Editing a nanobody against holo-[acyl-carrier-protein] synthase

The target is holo-[acyl-carrier-protein] synthase from Kocuria rhizophila: MIVGTGVDIVDIARFERQLERTPRLRERLFVPHERELAPRSLAARFAVKEAAAKALLAPPGMIWQDCWVSNDEHGAPHLHTTGTVARQQRARGVDTWHVSISHDGGMAVAFVVAEAQEGSRDD

The starting nanobody, numbered sequentially, is: DVQLQESGGGSVQAGGSLTLSCTASGLDVDFSRFGWYRQAPGKERELIATIFHDGEAQYKDSVQGRFIITRDNTGDNTKSTVTLQMNRLKPEDTAVYYCNTQDPVSGRLTWGQGTRVTVSS

Here is the predicted structure of the unmutated complex.
Amino acid sequence: MIVGTGVDIVDIARFERQLERTPRLRERLFVPHERELAPRSLAARFAVKEAAAKALLAPPGMIWQDCWVSNDEHGAPHLHTTGTVARQQRARGVDTWHVSISHDGGMAVAFVVAEAQEGSRDD
Amino acid sequence: DVQLQESGGGSVQAGGSLTLSCTASGLDVDFSRFGWYRQAPGKERELIATIFHDGEAQYKDSVQGRFIITRDNTGDNTKSTVTLQMNRLKPEDTAVYYCNTQDPVSGRLTWGQGTRVTVSS
């Protein structure tokens, strides 16, 4: 059962300029193993974090470093959650994340689906 | 630290409109999520609208279709204006309205001082 969805769009050039203007923003937004990625990849990772927040209805207290993206051997993105994000995921009964990323026209787009397996809901 | 200033509250007849503003200043307010909360007399503070960095909004059912949250990200990373347009106001909308921002690193909320809205029958 789909619990929620989220989409987020990031202008890559604008995002890169913002990282340059605010030297600590990279550290504020990303976990250590994300921080070395190229700007277009960082823009996509930020878009995923925001899309996930939208899928969970942006509860107060969610922080950006409590979720991150990895790529498997085929290049497919996978969302990982802990801390504040995992708590809200659990509160909403979300068991599974689905993530898709696209880059085109200078934009990074992330689409996120939050899914609950049948019988996992406590309500 | 982020500084928040609300304005636009006042008294209005039922069916009327008001526009609330929240001026935010700080390091990276362009990336922050903003919210509007309200607290009616004798009730707990409740979230009624949220706006994301890209202008996407989410609303509580009780205000959906009547309230519109928008933001003005004019390219100055240090300032943003968040607006709550409140239409078709009802007496039950009477409350103190607060804007807030969420620090995405610590999860800490920063609150404004509030602006009072009174809706008369």

Structures and outcomes are computed rather than measured, with each edit's effect inferred from how the predicted interface scores.

Q: The starting nanobody is the first baseline. What does S106T do in CDR3, where serine grazes target I63?

A: Predicted binding is about the same, so the edit is not kept. Threonine also just grazes I63, and its extra methyl seems to add little.

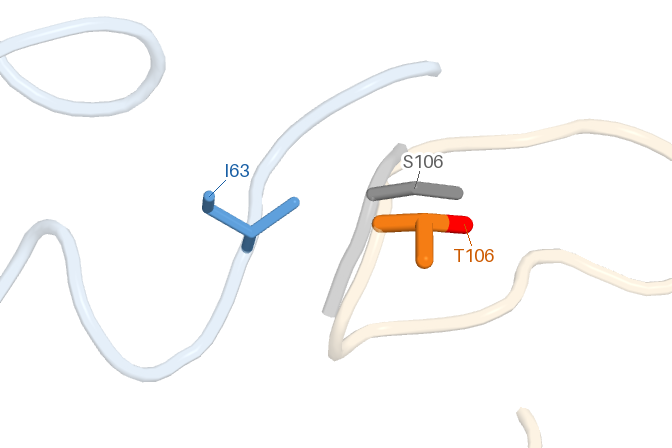
S106T near target I63, with the old side chain gray, the new one orange and the target blue. In every panel, a dashed line is a polar contact in that particular model; the text goes by what most predictions agree on, which may be fewer bonds.

Q: In CDR2, F52 rests against target A53, K54 and A58. How does F52R fare?

A: It is predicted to impair binding. Arginine trades those contacts for a salt bridge to target E50, the pose shifts, and binder H53 loses target D8 and F46. The charge pair apparently cannot repay the lost packing.

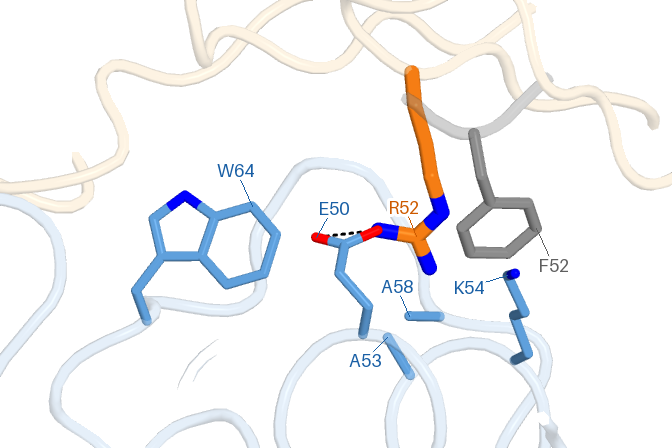
F52R with target E50, A53, K54 and A58.

Q: Binder H53 hydrogen-bonds to target D8 and lies against D8, F46 and E50. What about H53W?

A: This design is predicted to bind worse. Tryptophan keeps the hydrogen bond and reaches target V10, but binder F52 loses target A58. The larger ring may disturb its neighbor.

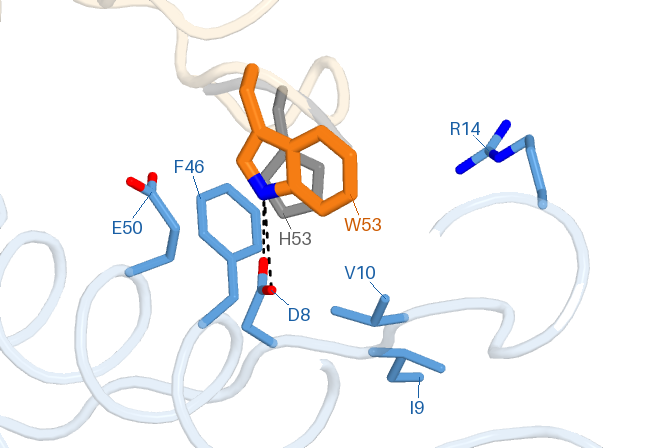
H53W with target D8, V10, F46 and E50.

Q: What if H53I, at that same site, comes with T50Y, where threonine brushes target A58?

A: The pair ties by the score and is set aside. Y50 meets target A58 and P60, while I53 gives up D8 and contacts target F46, E50 and W64. New packing may offset the lost hydrogen bond.

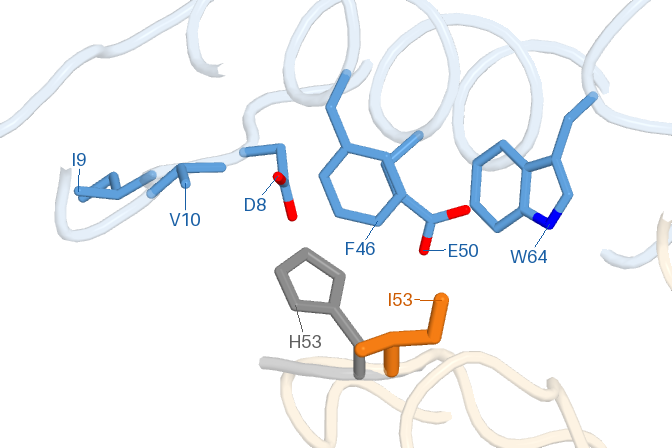
H53I with target D8, F46, E50 and W64.

Q: In CDR1, F31 nestles among target F15, Q18, L25 and F46, while CDR3's V105 touches target R28. What do F31H and V105R do?

A: Predicted binding hardly moves, and neither is kept. H31 loses F15 but hydrogen-bonds to Q18, perhaps an even trade, and R105 only skims R28.

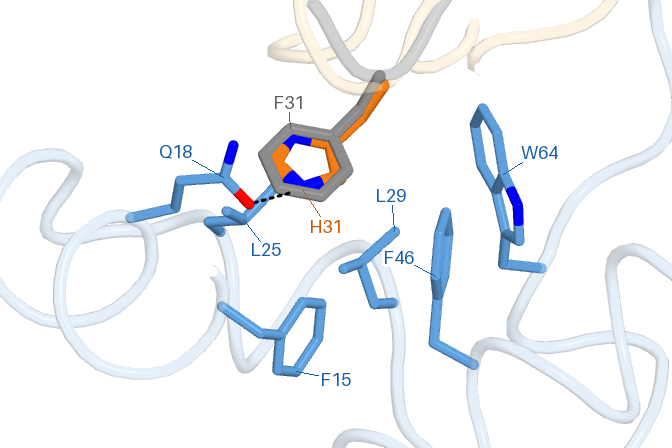
F31H with target F15, Q18, L25 and F46.

Q: Back at the serine that grazes target I63, what does S106R do?

A: It is predicted to improve binding and joins the baseline. The arginine only brushes target R28, so its own contacts do not explain the gain. The effect may be indirect: binder R33 gains target P60 and the M62 backbone, and binder L47 reaches target P59, though some other contacts lapse.

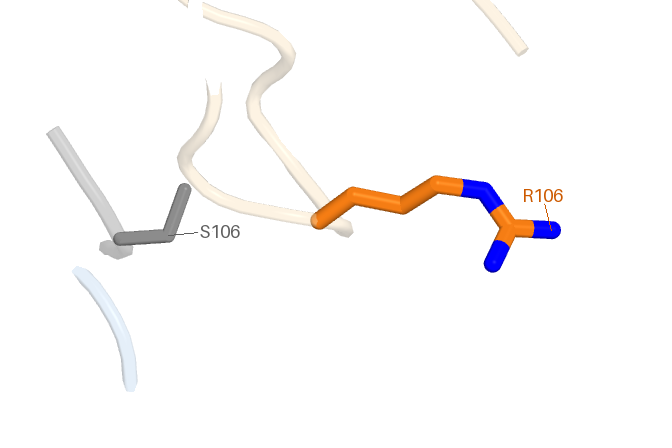
S106R, with the old binder laid onto the new pose.

Q: Binder P104 now sits loosely by target R24, L25 and R28. What comes of P104F?

A: The design is level by the score, so proline stays. Phenylalanine lies against target L25, R28, L29 and W64, while binder R33 loses target P60. Extra contact alone evidently guarantees nothing.

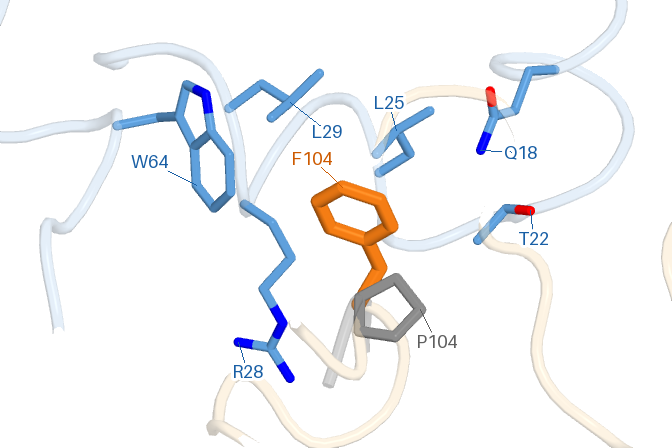
P104F with target L25, R28, L29 and W64.

Q: In CDR3, Q102 leans on target W64. How does Q102V compare?

A: It is predicted to bind about as well, and glutamine stays. Valine preserves the W64 contact, which may be enough in this baseline.

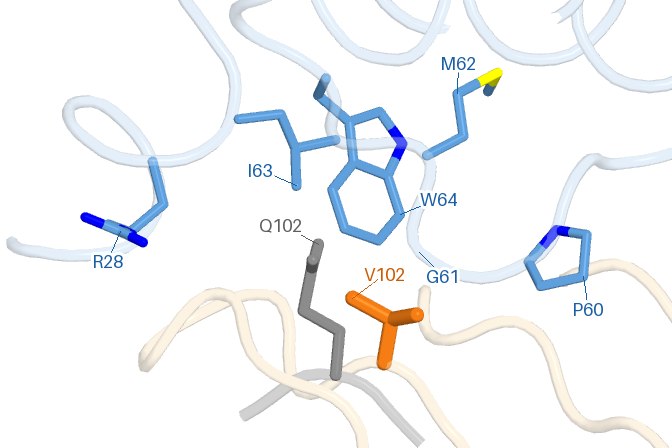
Q102V with target G61, M62 and W64.

Q: Binder F52 contacts target A53 and K54, while D103 in CDR3 has no steady partner. What about F52W with D103Y?

A: The pair is inferior by the score. Both new rings reach target E50, and Y103 adds target R28, M62 and W64. However, binder R33 and L47 lose the contacts that arrived with S106R, suggesting that the added bulk displaces useful interactions.

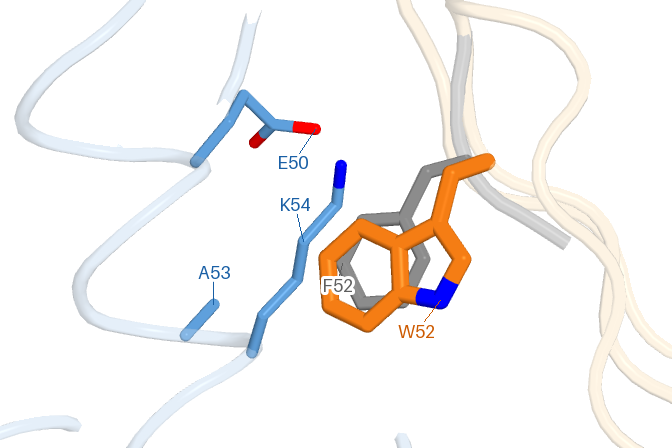
F52W with target E50, A53 and K54.

Q: CDR1's F34 grazes target P60, and CDR3's R108 makes no lasting target contact. What follows from F34H with R108D?

A: The design is predicted to bind better, and both edits enter the baseline. Neither gains a contact, although binder V105 picks up target L25 and binder L109 meets P60, which binder R33 releases. Altered charge or loop positioning might be responsible, but neither edit can be credited alone.

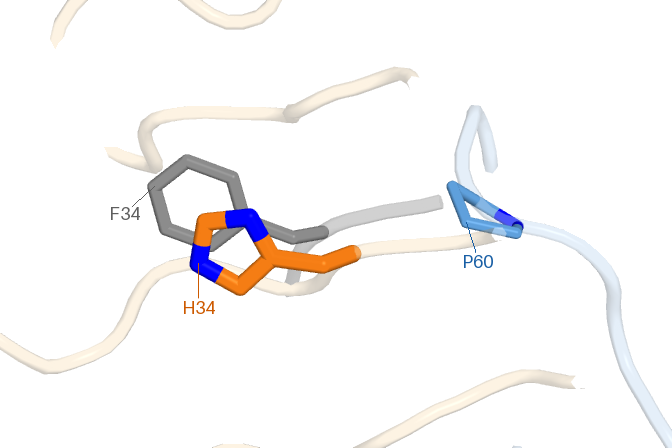
F34H beside target P60.

Q: Binder Q102 now hydrogen-bonds to the backbone of target G61 and M62, and binder G107 skims target I63. What do Q102W and G107R do?

A: Together they are predicted to impair binding. W102 rests on target P60 and W64 without those hydrogen bonds, a plausible cost, and R107 finds no steady partner.

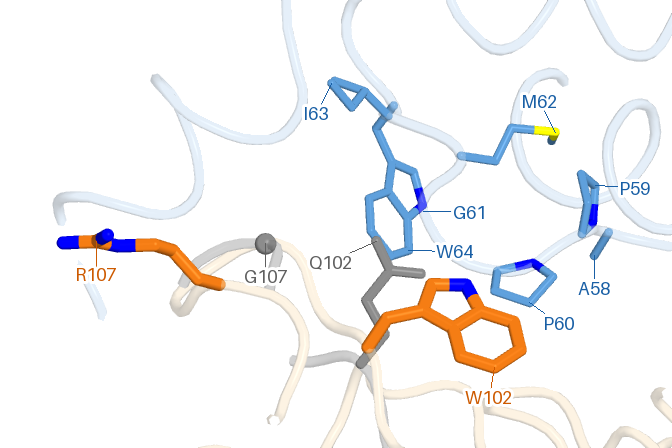
Q102W and G107R with target A58 through W64.

Q: How does F52I fare, where the binder's ring lies on target A53 and K54?

A: It is predicted to bind far worse. Isoleucine scarcely reaches target E50 and K54, and binder H53 loses target D8. The flat ring probably both fills this spot and helps position its neighbor.

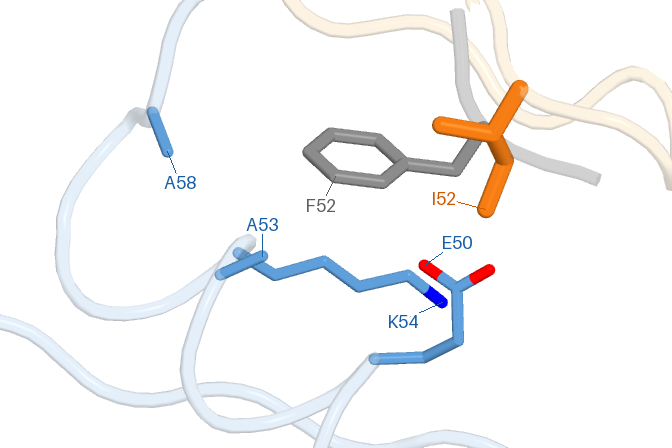
F52I with target E50, A53, K54 and A58.

Q: In CDR3, N100 touches target P60, while V105 contacts target L25 and makes a backbone hydrogen bond to target R28. What about N100M with V105W?

A: This step is inferior by the score. Methionine retains P60, but tryptophan moves to target T22 and R24, and binder E56 loses its salt bridge to target K54. The lost contacts may matter, though either edit could be responsible.

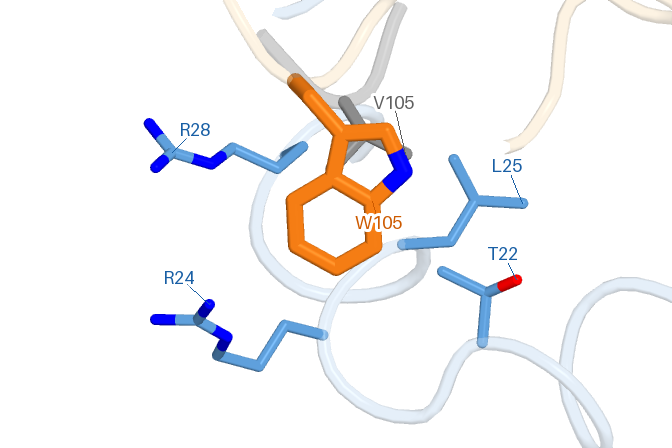
V105W with target T22, R24, L25 and R28.

Q: CDR1's D30 forms a salt bridge with target R14. What does D30L do?

A: Predicted binding is essentially unchanged, so aspartate stays. Leucine settles against target Q18, possibly making up for the salt bridge.

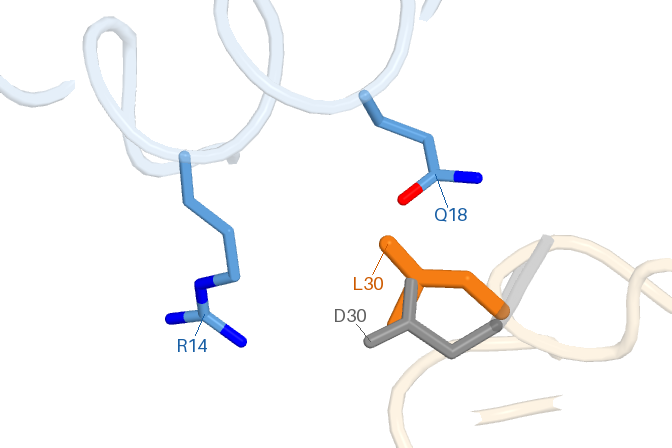
D30L with target R14 and Q18.

Q: Binder F31 sits against target R14, F15, Q18 and F46, and binder Q102 holds the target's G61 and M62 backbone. How do F31M and Q102T fare?

A: They are predicted to impair binding. Methionine keeps most of the ring's partners, but threonine touches only target W64. It is probably too short to make glutamine's hydrogen bonds, although losing the ring could also contribute.

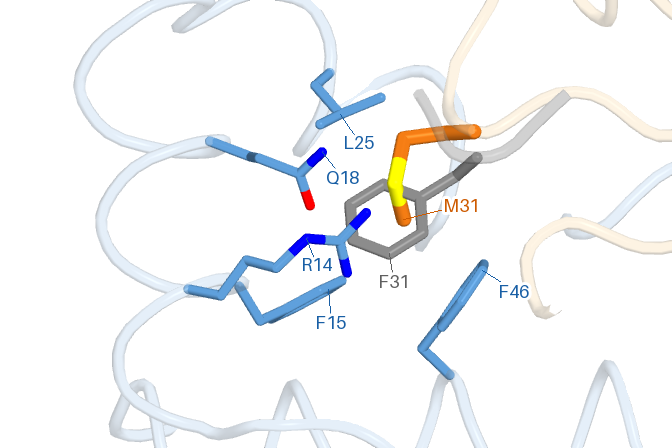
F31M with target R14, F15, Q18, L25 and F46.

Q: Returning to the aspartate paired with target R14, what does D30V do?

A: It is far inferior by the score. Valine only grazes target Q18, and binder L47, T50 and N100 lose their contacts at target P59 and P60. Leucine also removed the salt bridge, so the likelier cause is valine's shorter reach or its branching close to the backbone.

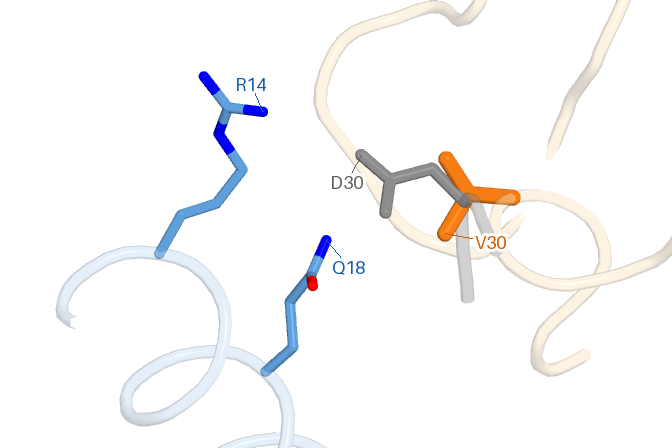
D30V with target R14 and Q18.

Q: What does G107R do alone, replacing the glycine that skims target I63?

A: It leaves predicted binding about level and is not kept. Arginine lies against target R28, where like charges may cancel any packing benefit. This points to Q102W as the likely problem in the earlier pair.

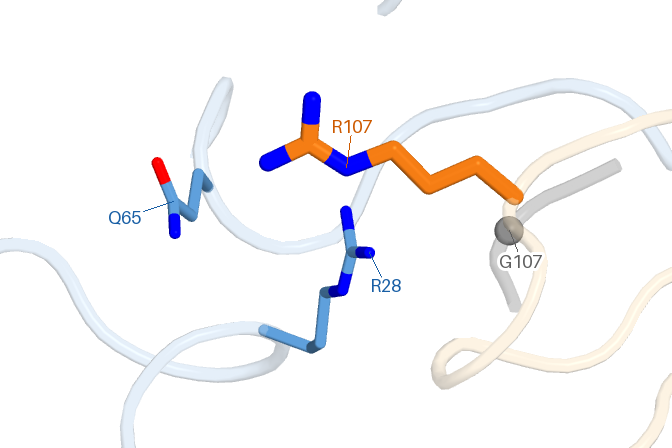
G107R with target R28 and Q65.

Q: Binder G35 brushes target P60, and binder F52 rests on target A53 and K54. What about G35N with F52L?

A: The design is predicted to bind worse. N35 contacts P60, L52 swaps A53 for target A58, and binder H53 no longer lies against target D8. That fits a need for phenylalanine at 52, though this step does not separate the edits.

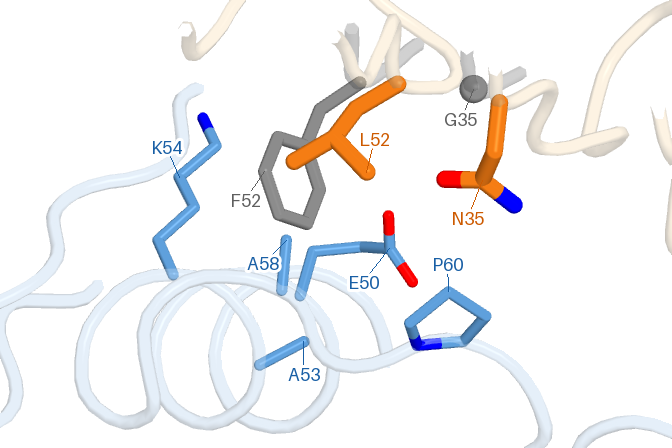
F52L and G35N with target A53, K54, A58 and P60.

The best design carries F34H, S106R and R108D. It has a confidently modelled interface and is predicted to bind far better than the start: DVQLQESGGGSVQAGGSLTLSCTASGLDVDFSRHGWYRQAPGKERELIATIFHDGEAQYKDSVQGRFIITRDNTGDNTKSTVTLQMNRLKPEDTAVYYCNTQDPVRGDLTWGQGTRVTVSS

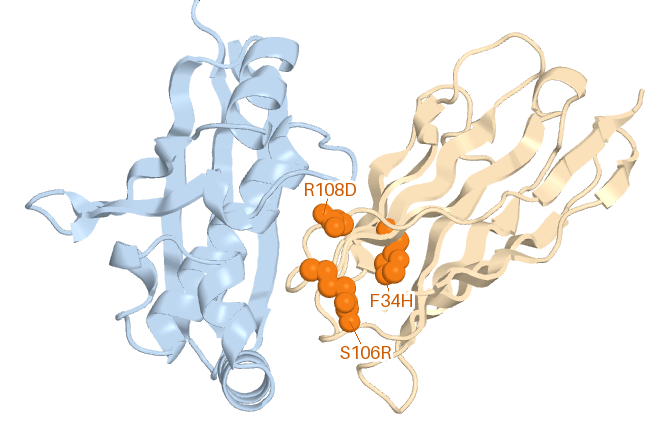
The final complex, with the target pale blue, the binder pale orange and the changed side chains as orange spheres.

The predictions favor a binder with aromatic rings of the right size: F31 against target F15, Q18 and F46, F52 on target A53 and K54, and H53 hydrogen-bonding to target D8. The case is strongest for F52, since every design replacing it is inferior by the score. Positions 31 and 53 each tolerate a substitute within a paired edit.

Around these rings, the modelled interface pairs binder R33 with target E50, and binder D54 and E56 with target K54. Binder Q102 offers a long polar side chain to the target's G61 and M62 backbone, compact binder P104 and V105 cover target L25, and binder L47, T50, N100 and L109 surround target P59 and P60.

The predictions argue against tryptophan at binder 53 and probably 102, against valine at 30, and against adding bulk merely to gain contacts. They favor preserving the central interactions while adjusting the binder's margins, with arginine at 106 and the combination of histidine at 34 and aspartate at 108.